User: Which surface of the cell division protein SepF does this minibinder cover?

Target: MAIKDFVGKMKGNEDEYMELEGEEAQVDKRMLVEVERLDNYADSDRLQRKVREGNILLVKIRDLKAKDMEELKRSVEKLRKTCLAINGDIAGLGEDWLVLTPSTAMVHREQAS

Starting binder: SFNPLKALFISLPPNYRARDIDDGGLLELLFPDDGDDDDDEDAEAIEERILADIRRSAEERPGVEVEIVRPN

Computed backbone of the complex, before any changes:
Amino acid sequence: MAIKDFVGKMKGNEDEYMELEGEEAQVDKRMLVEVERLDNYADSDRLQRKVREGNILLVKIRDLKAKDMEELKRSVEKLRKTCLAINGDIAGLGEDWLVLTPSTAMVHREQAS
Amino acid sequence: SFNPLKALFISLPPNYRARDIDDGGLLELLFPDDGDDDDDEDAEAIEERILADIRRSAEERPGVEVEIVRPN
């Protein structure tokens, strides 16, 4: 289905006039940054829903990493697929944190290009 | 260049080592640094710094607001 047909090109300028949910964002994009934990695989379902709702998640993974590396790996793989599917981003920060973003945000990687 | 549909670019200091989560990046997440000093206060301090940098990144984008939500 051509979802891009119901948004995208409005008069005016077509670059940031994209109505994401049918409202002209006169003021802004308000984004929530939620501080979360990933303590077991079931938590990944909750995190999945939150990032699909448009929230940025700062997720602490240290306890699960110390307890069960395979469960952490499966959880992160699931979350990565979710972020890819929504055109969001996922990045590891240091050794204990993940950031998940919806399509409205991304994490800049340093590149000395 | 950056994607014009992205409203927020989160820019963090290099010591956070933002990494892609692909096959290689997962392995690096699974191996700890040699920080023997990874006590609780380090985690809270790191969290607050990440949140402050996210807010700062939002200040660089006109029309973007970020609200931090923590569990109570």

Model: It wraps around SepF's sheet, pairing with exposed strand edges and laying helices against the sheet face and a neighbouring target helix. All structures and binding effects here are computed, not measured. Each variant changes the best binder so far, the incumbent, and is judged against it.

User: Estimate whether F9V with E47M improves, impairs or maintains binding.

Model: Likely improves, making this the incumbent. Binder Val9 keeps target Met106 and adds His108. In the binder's second helix, Met47 reaches target Val35 as well as Trp97, a greasy patch that plausibly suits methionine better than glutamate. Either change could be responsible.

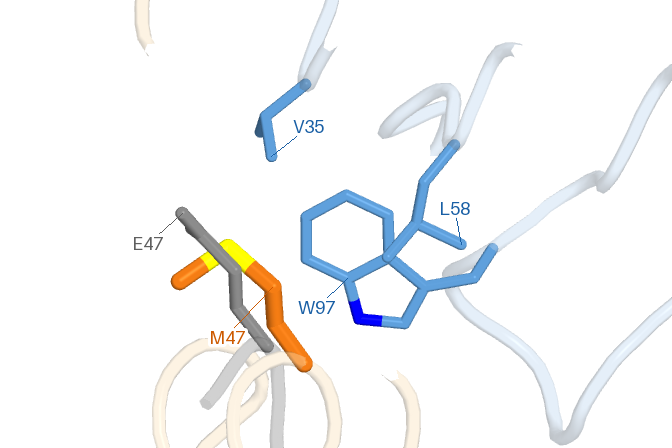
E47M beside target Val35, Leu58 and Trp97, with the old side chain gray, the new orange and target residues blue. Each close-up shows one of several predicted models, with close polar atoms joined by dashes; only those that persist from model to model count as bonds in the text.

User: Characterise the binding outcome of A18L, E44R and L51Y.

Model: Greatly impaired binding is predicted, with no reliable placement of the binder. Reversing binder Glu44's charge presumably breaks its salt bridge to target Lys60. Larger side chains might also crowd position 18 or Leu51's seat on target Val35 and Leu58.

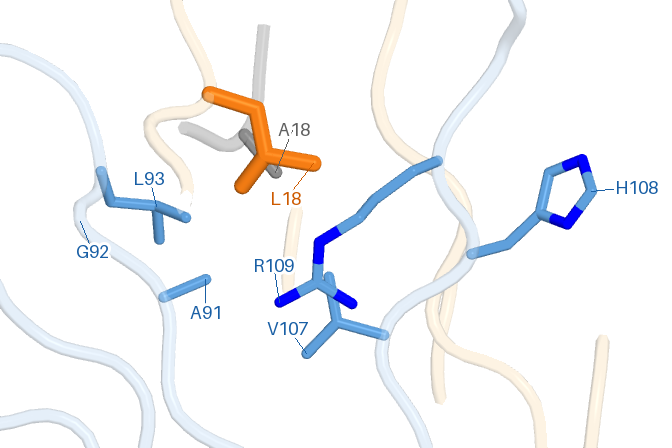
A18L near target Ala91, Leu93 and Val107.

User: Could you estimate whether R17I, I21V and L29Q strengthen, weaken or preserve binding?

Model: They weaken it, by this estimate. The shorter binder Val21 loses target Arg80 and Leu98, and polar Gln29 gives up target Ile61 and Lys65. Position 17 stays peripheral, so lost packing is a likely cause.

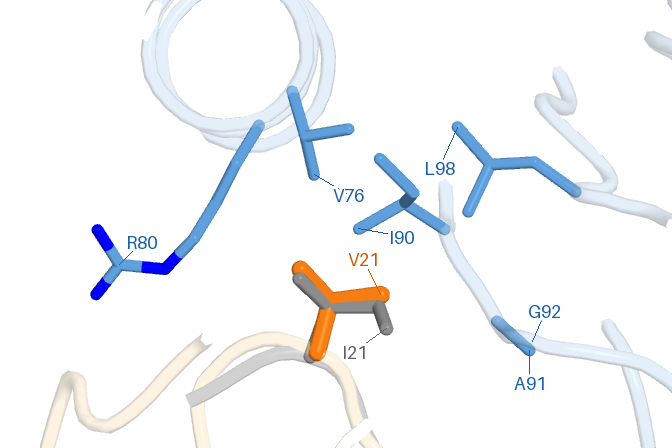
I21V among target Arg80, Ile90, Ala91 and Leu98.

User: If we introduced I10A, P14S and D20E, should we expect improvement?

Model: No, expect a steep decline, with no dependable bound structure. Binder Ile10 rests on target Val107 within a strand pairing, which alanine may support poorly. Binder Asp20's salt bridge to target Arg109 could also suffer, while Pro14 has little contact to lose.

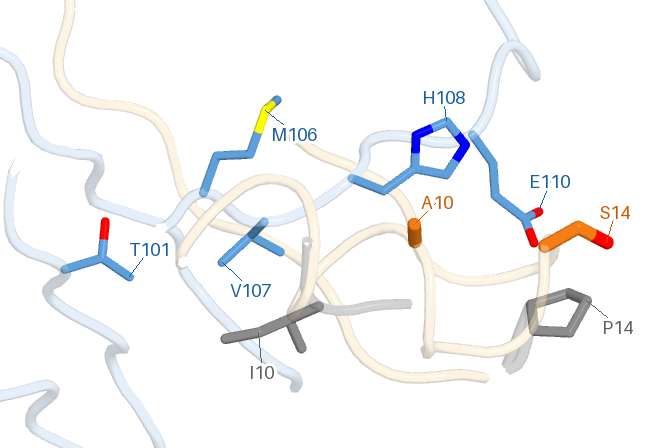
I10A and P14S laid onto the earlier pose, near target Val107 and Glu110.

User: Estimate the effect of L5H, L30A and M47V.

Model: They likely impair binding. Binder Ala30 meets target Met69 instead of Leu72 and Lys73, and Val47 keeps target Trp97 but loses Val35. Both seem too short for their sites. Position 5 makes no lasting contact either way.

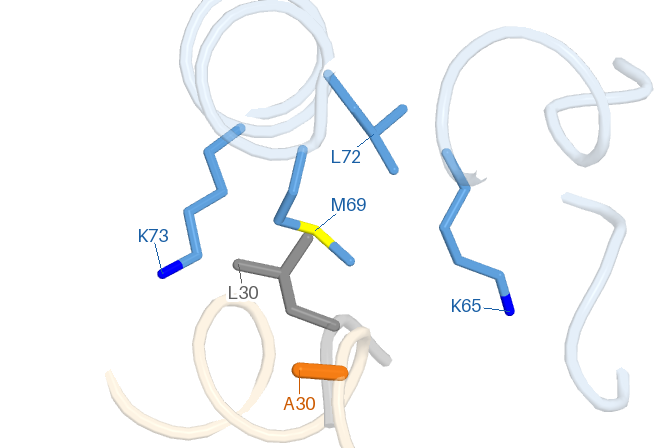
L30A facing target Met69, Leu72 and Lys73.

User: Characterise the outcome of R19Q, F31E and P71W.

Model: Severely impaired binding, as modelled. Binder Gln19 retains backbone pairing with target Gly92 but drops the hydrogen bond to Gly94. Binder Glu31 and Trp71 only graze target Met69 and Val35, respectively, where their predecessors pack. Binder Lys6 also loosens, so several losses may add up.

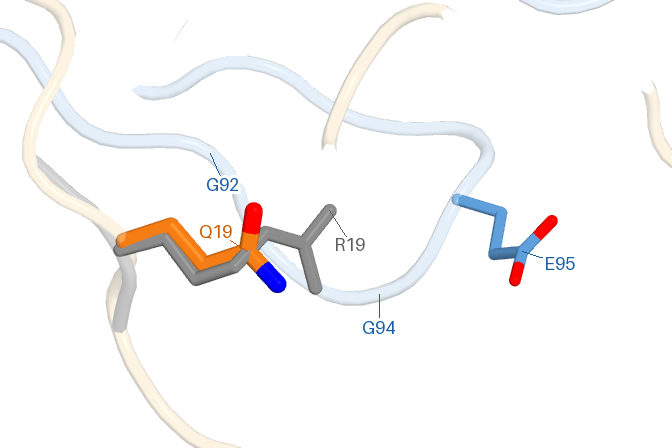
R19Q beside target Gly92, Gly94 and Glu95.

User: What is your best estimate for V64Y, E67W and I68V?

Model: Much weaker binding, by this estimate. On the binder's second strand, Val68 largely withdraws from target Val33. Yet Tyr64 gains target Lys29 and Met31, and Trp67 adds target Asp5 and Arg30. The contacts don't readily explain so large a drop.

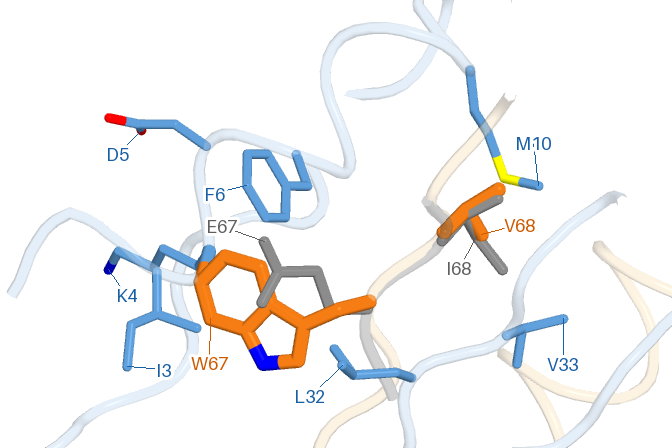
E67W and I68V near target Asp5, Leu32 and Val33, with the old binder laid onto the new pose.

User: Should we expect L5I, P14Q and L29A to improve the binder?

Model: No, expect no meaningful change, so the incumbent stays. Positions 5 and 14 remain marginal. Binder Ala29 loses target Ile61 and Lys65, while binder Leu27 picks up target Lys73, perhaps compensating.

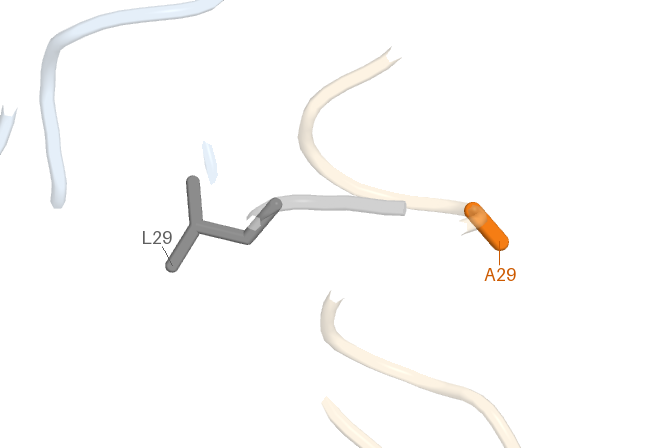
L29A, with the old binder laid onto the new pose and no target residue near enough to draw.

User: Estimate whether L29F with M47F helps or hurts.

Model: Likely hurts, and badly. Binder Phe29 keeps target Ile61 and trades Lys65 for Gly92 and Leu98, while Phe47 adds target Leu58. However, binder Ala43 loses target Asp96 and Trp97, suggesting that added bulk displaces the second helix.

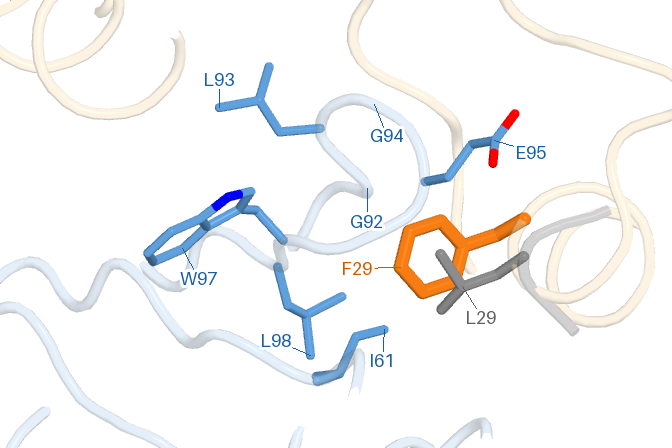
L29F among target Ile61, Gly92 and Leu98.

User: How would you characterise A7K, L26M and L29Y?

Model: Impaired binding is predicted. Binder Tyr29 leaves target Ile61 and hydrogen-bonds to the backbone of Gly92 and Gly94. Binder Met26 keeps target Val76 but loses Lys73 and Glu77, and binder Lys7 loses backbone pairing with target Thr104. The new bonds apparently cannot cover these losses.

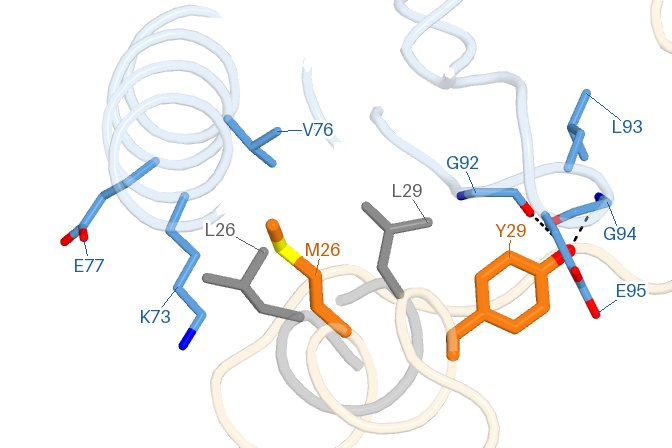
L29Y and L26M near target Val76, Gly92 and Gly94.

User: Would D37H, M47V and P71W strengthen, weaken or preserve binding?

Model: Weaken it, by this estimate. Binder His37 settles against target Glu95, and Trp71 engages target Glu34 through Glu36. But binder positions 47, 51 and 71 all stop packing against target Val35, which may matter more.

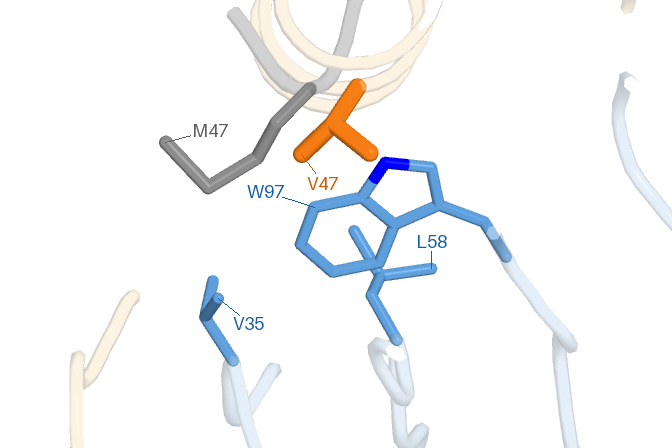
M47V beside target Val35, Leu58 and Trp97.

User: If we introduced A18V and I21L, should the binder improve?

Model: Yes, improvement is expected, and this variant becomes the incumbent. Binder Val18 sits against target Leu93, which alanine only brushes. Binder Leu21 keeps target Ile90 and Ala91 while exchanging Leu98 for Val76. Modest hydrophobic reshaping seems to fit this loop more snugly.

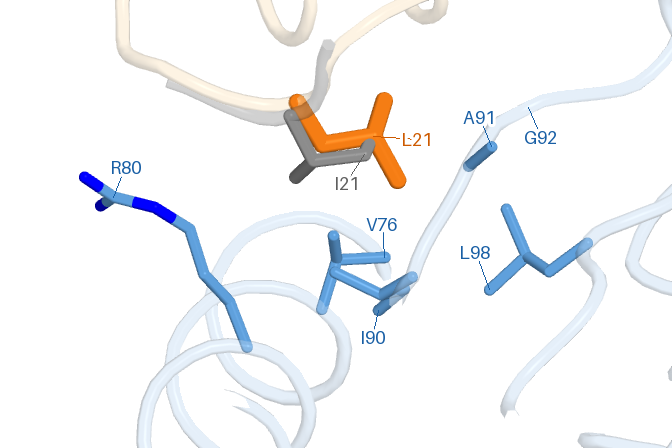
I21L among target Val76, Arg80, Ile90 and Ala91.

User: Estimate what A43L, I46Q and V69I do to binding.

Model: They likely improve it, and all carry forward. Binder Leu43 replaces a backbone hydrogen bond with packing across target Lys60, Arg62, Asp96 and Trp97. Binder Gln46 hydrogen-bonds to the latter two, as isoleucine's side chain cannot. Binder Ile69 adds target Leu32 and preserves its strand pairing. Their separate contributions are unresolved.

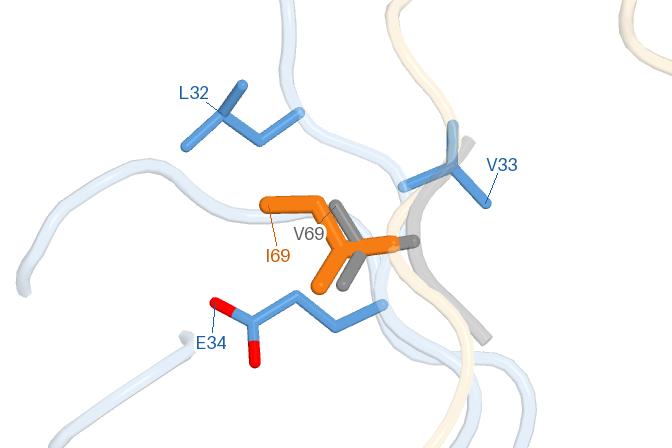
V69I alongside target Leu32, Val33 and Glu34.

User: Characterise the outcome of Y16I with R19Y.

Model: Essentially unchanged binding is predicted, so neither is kept here. Binder Ile16 gains target Leu93, and Tyr19 extends its packing from target Gly92 to Gly94. Losing salt bridges from binder Arg17 and Asp23 to target Glu95 and Arg80 may offset that.

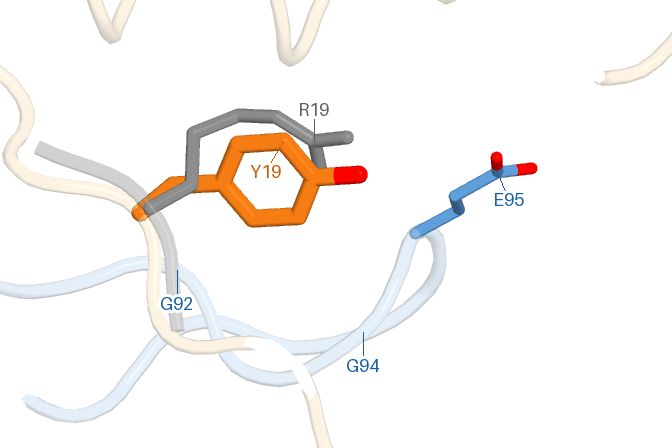
R19Y beside target Gly92, Gly94 and Glu95.

User: Could you give your best estimate for R17Q and D34A?

Model: They preserve binding, by this estimate, and the incumbent stands. Binder Gln17 loses the salt bridge to target Glu95 but keeps backbone pairing with Gly94, suggesting that the bridge is dispensable. Position 34 has no persistent partner before or after.

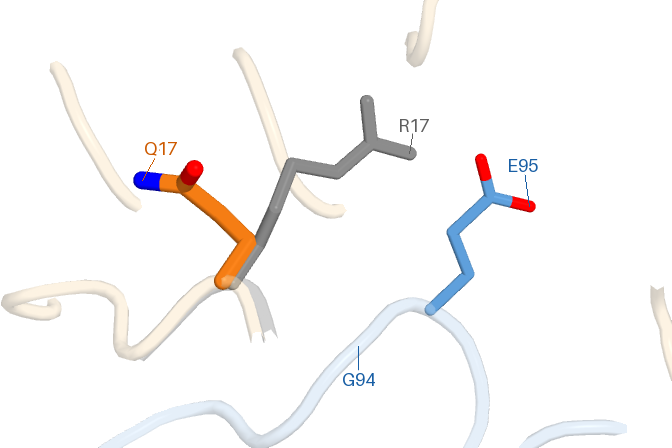
R17Q near target Gly94 and Glu95.

User: If we combined Y16I, R19Y and L29F, should we expect improvement?

Model: Yes, improvement is expected, giving a new incumbent. Binder Leu29 contacts only target Ile61, whereas Phe29 also reaches target Gly92, Glu95, Leu98 and Lys65. The other two changes are neutral as a pair, so L29F makes the difference in this setting, probably by filling space. That casts suspicion on M47F in the earlier decline, although the surrounding sequence differs too.

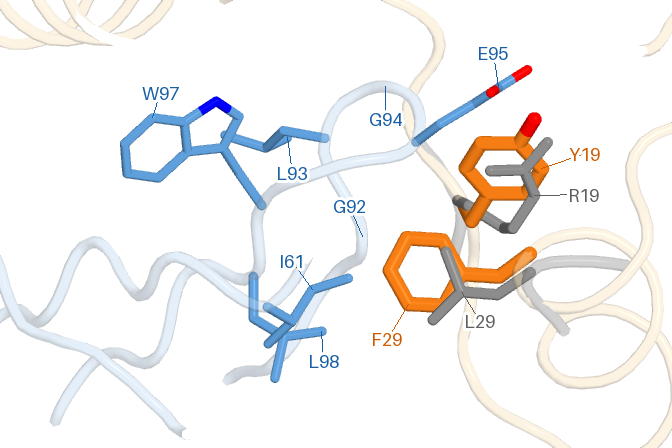
L29F and R19Y with target Ile61, Gly92, Gly94, Glu95 and Leu98.

User: Which design is best overall, and what does this target want?

Model: That last variant, predicted to bind far better than the start through a confidently modelled interface. It carries F9V, Y16I, A18V, R19Y, I21L, L29F, A43L, I46Q, E47M and V69I.

Final binder: SFNPLKALVISLPPNIRVYDLDDGGLLEFLFPDDGDDDDDEDLEAQMERILADIRRSAEERPGVEVEIIRPN

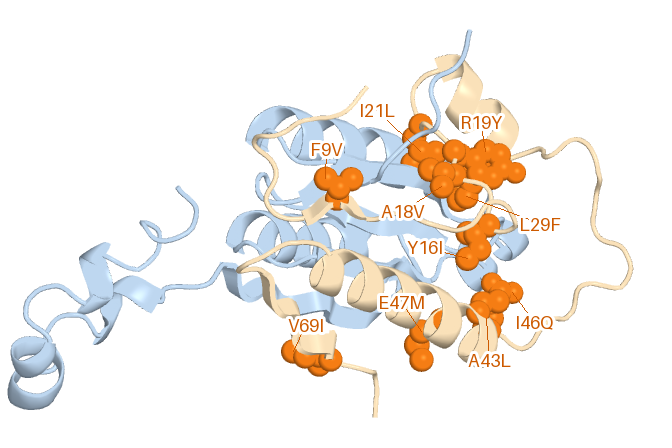
The final complex, with the target pale blue, the binder pale orange and changed side chains as orange spheres.

The predictions favor backbone pairing backed by well-sized hydrophobic side chains. Binder positions 7 to 10 pair along target Thr104 to His108, positions 17 and 19 with target Gly94 and Gly92, and positions 63 to 69 along target Lys29 to Val35.

Around that frame, they favor valine at binder position 18 against target Leu93, leucines at 21 and 30 against the target helix, and phenylalanine at 29 near target Ile61 and Leu98, at least alongside binder Ile16 and Tyr19. Around target Trp97, they favor leucine at 43, a hydrogen-bonding glutamine at 46 and flexible methionine at 47.

They disfavor variants that shorten binder positions 10, 21, 30 or 68, reverse the charge at 44, or put valine or phenylalanine at 47. Each of those changes comes with others, so these cautions are inferences. Extra contacts alone are a poor guide: the predictions tend to favor added bulk where the neighbouring packing and backbone pairing survive.